Designing a minibinder against an NlpE N-terminal domain protein

The target is the copper resistance protein NlpE N-terminal domain-containing protein from Phenylobacterium sp.

Target sequence: MFKSSVGIAILAGVLASCGQESGRPAEEAPPQTTAAAEAPAETPVLLGVFEGVLPCADCPGIETRLELTRKGPHWGDGTYRLTETYQGRGDPIVSEGEWGTLRGSAADPDATVYQLDPATPETSRYFRADGEDALRVLDRDLNETPADMPYTLTRVAAE

Starting binder: MSEIEREADRIAEFFKRVAEKHPEFKQFYRSMLVLREKYRRKGSPSTVEWILRLLRTFIRDAPELPEAQEEGKRHYNNLKRLLKKKKQ

Every structure and change in binding described here is a computed prediction, not a measurement.

1. Q: What happens when the starting binder, the first baseline, takes S31W and R41N in helix 2, and L54W and D61I in helix 3? A: The variant ranks far worse and cannot be placed reliably on the target. In the baseline, S31 hydrogen-bonds to the backbone of target R103, while R41 and D61 form salt bridges with target D141 and R103. Losing these polar partners may hurt, as may crowding by the tryptophans.

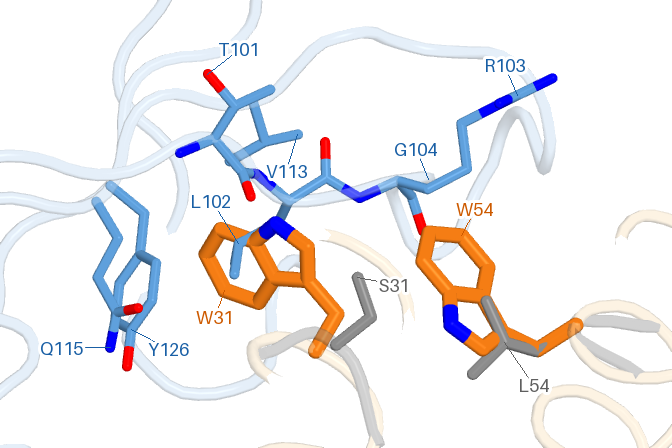
S31W and L54W on the baseline pose near target L102, R103 and G104, with old side chains gray, new ones orange and target residues blue. Only one of the repeated predictions is pictured each time, with dashes for its possible hydrogen bonds; the description keeps to bonds found in a majority of the models.

2. Q: How does W50R, in helix 3, fare? A: Predicted binding is about the same, and the baseline stays. Tryptophan lies against target S105, A106 and L142. Arginine keeps A106 and hydrogen-bonds to the backbone of target D141, perhaps making up for the lost packing.

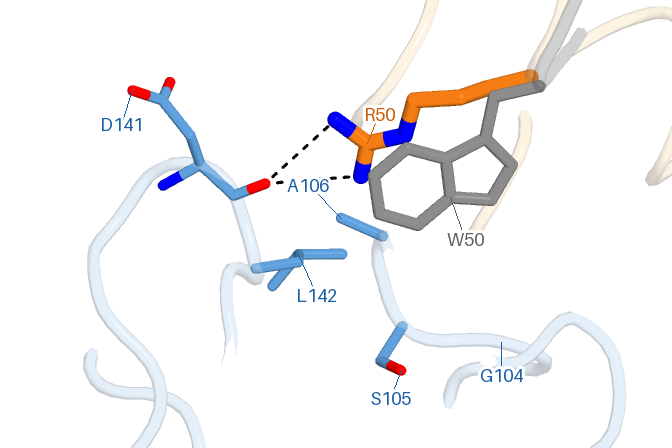
W50R beside target S105, A106, D141 and L142.

3. Q: What about Q27F, R30H and R41K in helix 2, with D61E in helix 3? A: This variant scores far below the baseline, with no dependable pose. Q27 normally rests against target T101, L102 and R103, and R30 pairs with target D77. Shorter, mostly neutral histidine is a poor substitute in a salt bridge, though no replacement can be blamed individually.

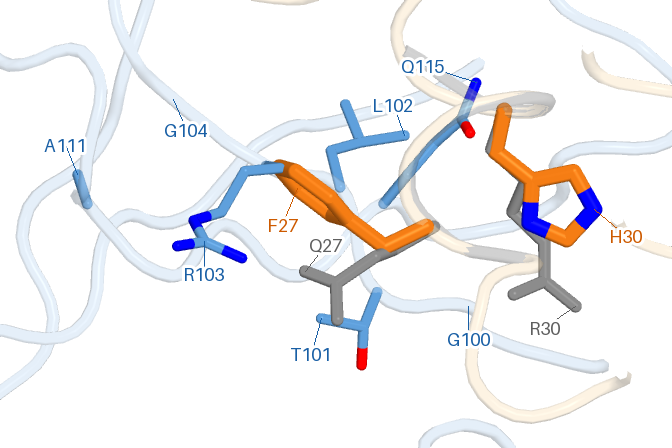
Q27F and R30H on the baseline pose near target G100 through R103.

4. Q: What does Q27Y do alone? A: It is predicted to weaken binding greatly. Tyrosine gains a hydrogen bond to target R103 but loses L102, and binder F28 parts from R103. The ring may be too bulky against this strand.

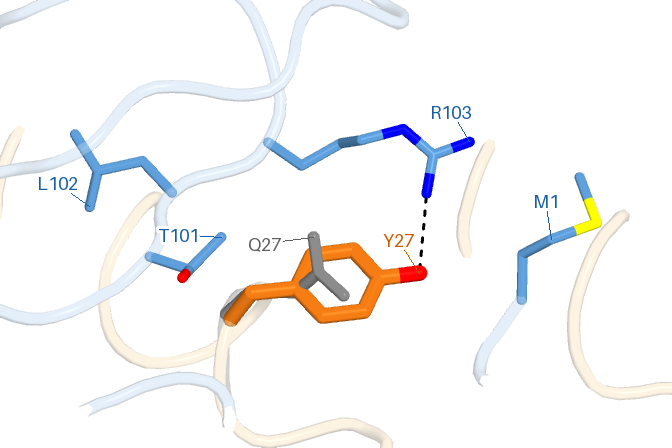
Q27Y beside target T101, L102 and R103.

5. Q: How does S31F compare? A: It ranks worse. Phenylalanine trades serine's backbone hydrogen bond for contact with target L102, R103, G104 and L142. The binder shifts, making new contacts through V34 and E37 but losing others, including the salt bridge from its R60 to target D110. The added packing apparently does not repay these losses.

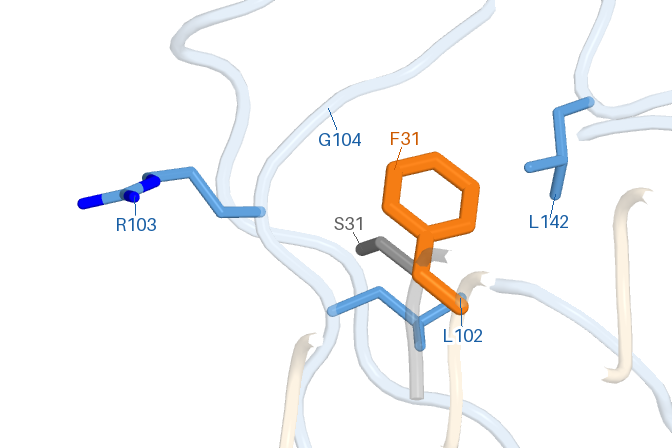
S31F among target L102, R103, G104 and L142.

6. Q: And Q27K with the helix 3 replacement R53D? A: Predicted binding is far weaker, and the pose is uncertain. Lysine would put positive charge near target R103, while R53, which only grazes target A106, has its charge reversed. Either could be responsible.

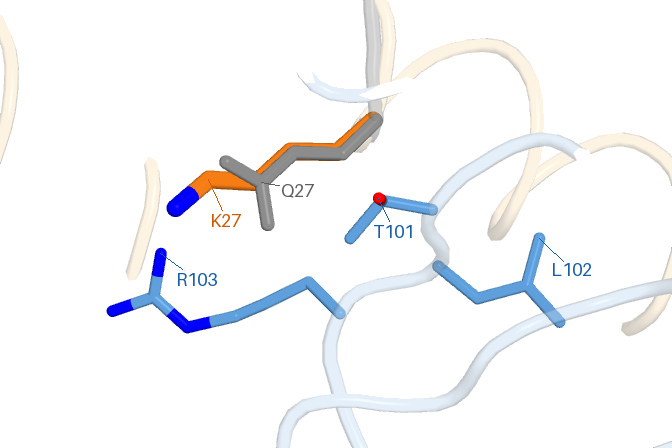
Q27K on the baseline pose near target T101, L102 and R103.

7. Q: What follows from Q27W and K38N, both in helix 2? A: The pair scores far below the baseline. Tryptophan only brushes the strand that glutamine lay against, and the shorter asparagine keeps little of lysine's contact with target D141. The binder shifts and its F28 again leaves target R103, consistent with a poor fit for rings at position 27.

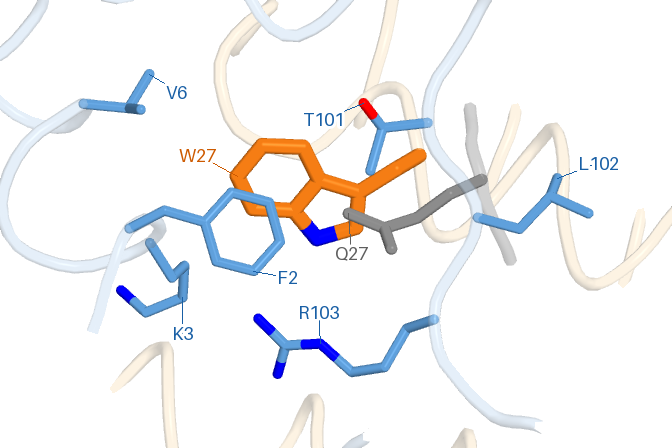
Q27W with target T101, L102 and R103.

8. Q: What is the effect of R30W with R60S, in helix 3? A: The variant is predicted to bind much more weakly. The binder shifts, with W30 against target G100 and P118 and S60 making no lasting contact. Neither neutral side chain can replace the arginines' salt bridges to target D77 and D110, a likely cause.

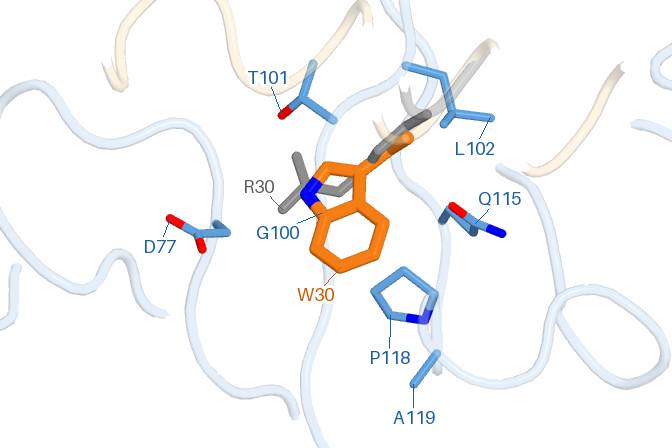
R30W near target D77, G100 and P118.

9. Q: How does Q27L do? A: It ranks worse, though less severely than Q27Y. Leucine touches the same target residues as glutamine, and a shift brings binder L54 against target R103. These contacts do not explain the decline.

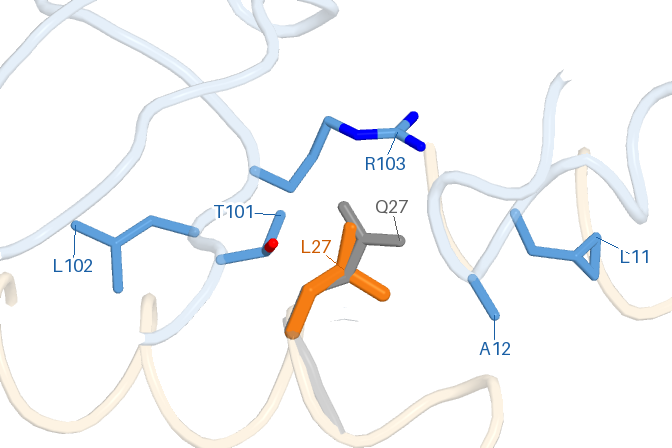
Q27L near target T101, L102 and R103, with the old binder laid onto the new pose.

10. Q: What about K38I with D61E? A: Together they are predicted to strengthen binding, and the variant becomes the baseline. Isoleucine keeps the contact with target D141, and glutamate keeps the salt bridge to target R103. The binder shifts so that its Q27 hydrogen-bonds to R103 and its L54 settles against it. Fuller engagement of that arginine may explain the gain, but the replacements' shares are unknown.

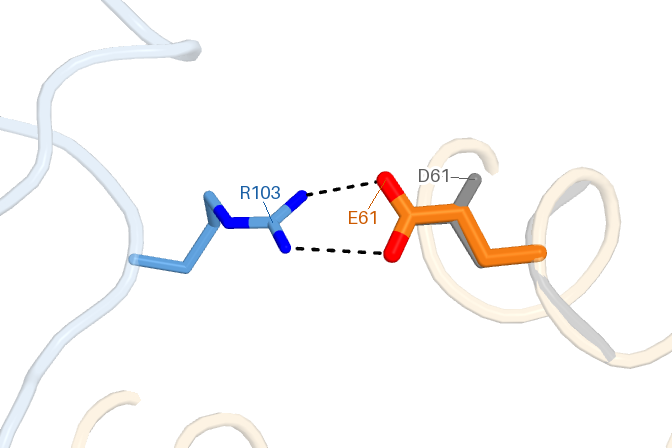
D61E beside target R103, with the old binder laid onto the new pose.

11. Q: What do R30L and V34I in helix 2 do with T57I and E61Q in helix 3? A: The variant scores below the baseline. It docks differently, with L30 against target M149 and I34 against target P60, rather than near L102. Removing the charges that paired with target D77 and R103 plausibly releases the original site.

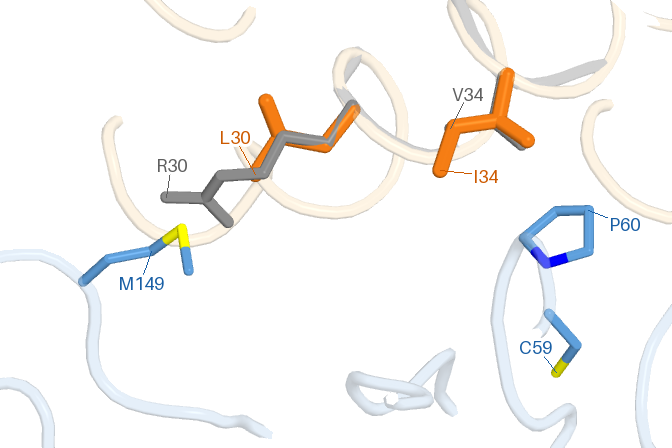
R30L and V34I near target P60 and M149, with the old binder laid onto the new pose.

12. Q: How does R41D fare alone? A: Predicted binding is far weaker, and no trustworthy pose emerges. Arginine lies against target R140, despite their like charges, and pairs with target D141. Aspartate might seem to suit R140, but it is short and would probably repel D141.

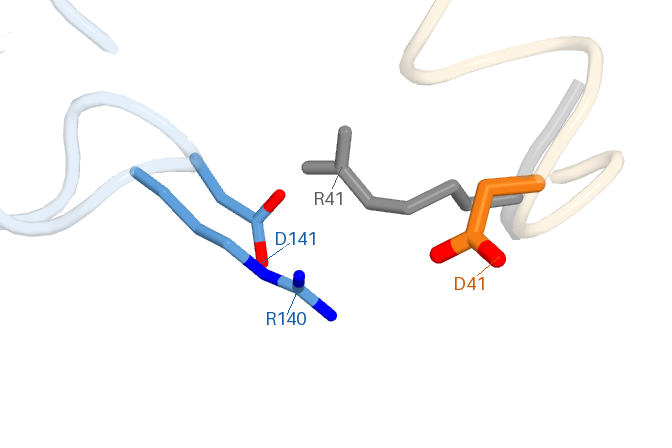
R41D on the baseline pose near target R140 and D141.

13. Q: What happens with E20W in helix 1, plus R30L, I38R and R41S? A: This variant ranks far worse, without a reliable placement. E20 has no lasting target contact, whereas R30 and R41 bridge to target D77 and D141. Their loss is the likeliest explanation, and an arginine at 38, where isoleucine touched D141, does not rescue the combination.

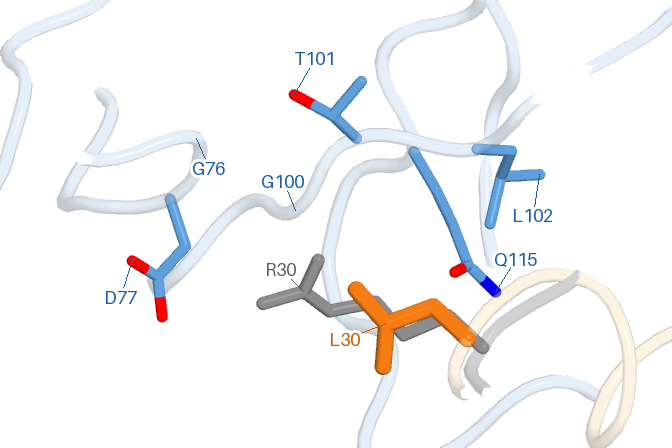
R30L near target D77, G100, T101 and L102.

14. Q: And S31A with R53L? A: The pair is predicted to weaken binding sharply, leaving the pose in doubt. Alanine lacks a hydroxyl to offer the backbone of target R103, and leucine replaces an arginine that now rests against target P109. Their effects cannot be separated.

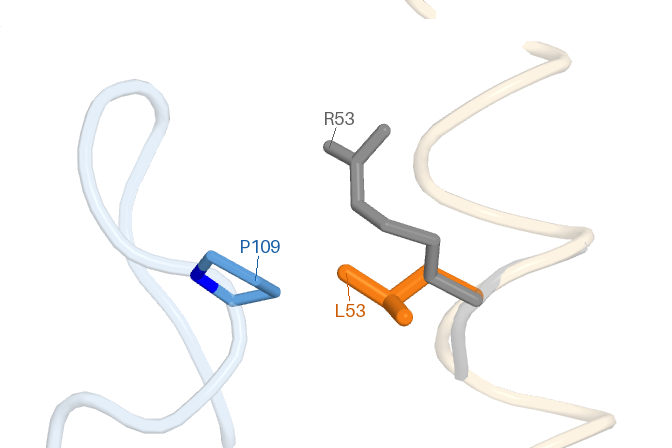
R53L on the baseline pose beside target P109.

15. Q: What does S31Y do? A: It ranks better and becomes the baseline. Tyrosine covers target L102, R103, G104 and L142, and exchanges serine's hydrogen bond for one to the G104 backbone. The binder shifts, bringing its V34 against target Y126 while Q27 and R30 lose some contacts. The hydroxyl may be what separates tyrosine from phenylalanine, although they were tried on different baselines.

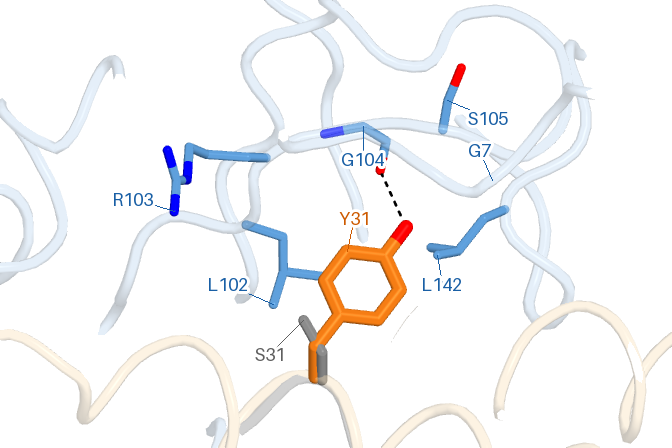
S31Y among target L102, R103, G104 and L142, with the old binder laid onto the new pose.

16. Q: What about Y31S and E37D in helix 2, with W50F and T57V in helix 3? A: The variant is predicted to bind more tightly and takes over as the baseline. S31 regains its backbone bond to target R103, and binder Q27 and F28 recover contacts along that strand. F50 adds target G104 to tryptophan's partners, and V57 meets target R103 and P109, where threonine had no lasting contact. D37 gives up glutamate's contacts, including a salt bridge to target R140. Closer nonpolar packing by helix 3 may outweigh the losses, but no replacement is isolated.

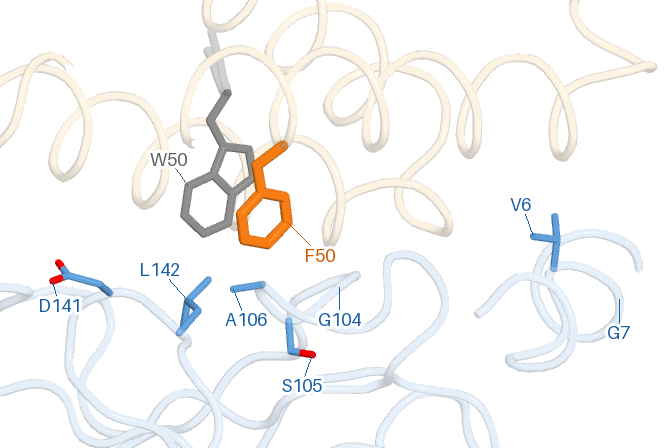
W50F beside target G104, S105, A106 and L142.

17. Q: How do E24D, in a binder loop, and R53M compare? A: Predicted binding is essentially unchanged, so neither is kept. Position 24 makes no lasting target contact either way. Methionine stays against target P109 but loses arginine's hydrogen bond to the A106 backbone, while binder R30 gains one to the backbone of target T101, perhaps compensating.

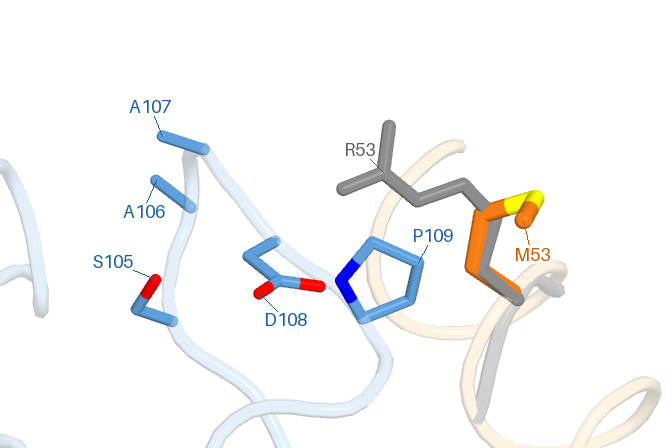
R53M near target A106 and P109.

The best design overall is variant 16, which carries E37D, K38I, W50F, T57V and D61E. It ranks far better than the start, and its interface is predicted with confidence.

Final binder: MSEIEREADRIAEFFKRVAEKHPEFKQFYRSMLVLRDIYRRKGSPSTVEFILRLLRVFIREAPELPEAQEEGKRHYNNLKRLLKKKKQ

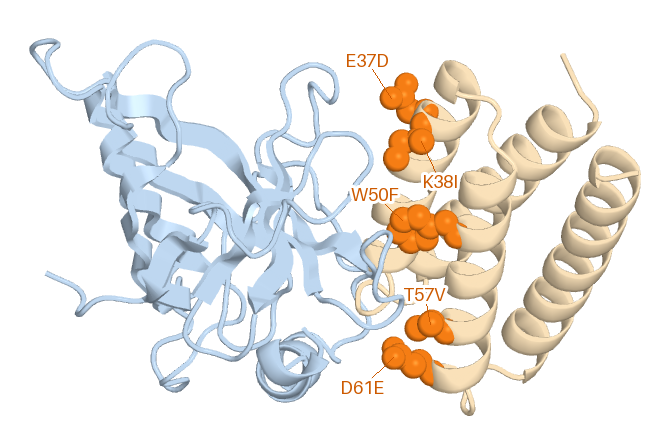
The final complex, with the target pale blue, the binder pale orange and side chains that differ from the start as orange spheres.

The predictions favor a binder that surrounds target R103 and the strand leading to it. Binder position 27 suits glutamine, position 31 a hydroxyl that reaches the target's backbone (serine or tyrosine), and position 61 an acid, glutamate in the best design. Nonpolar F28, L54 and V57 flank that arginine, while binder V34 and F50 cover target L142 and its neighbors. Positions 50 and 53 appear to tolerate some change.

Around this center, the predictions favor long, positive side chains facing the target's acids: binder K26 and R30 toward D77, R41 and K42 toward D141, and R60 toward D110. They count against rings or leucine at 27, phenylalanine at 31, an acid at 41, and combinations that strip away these salt bridges.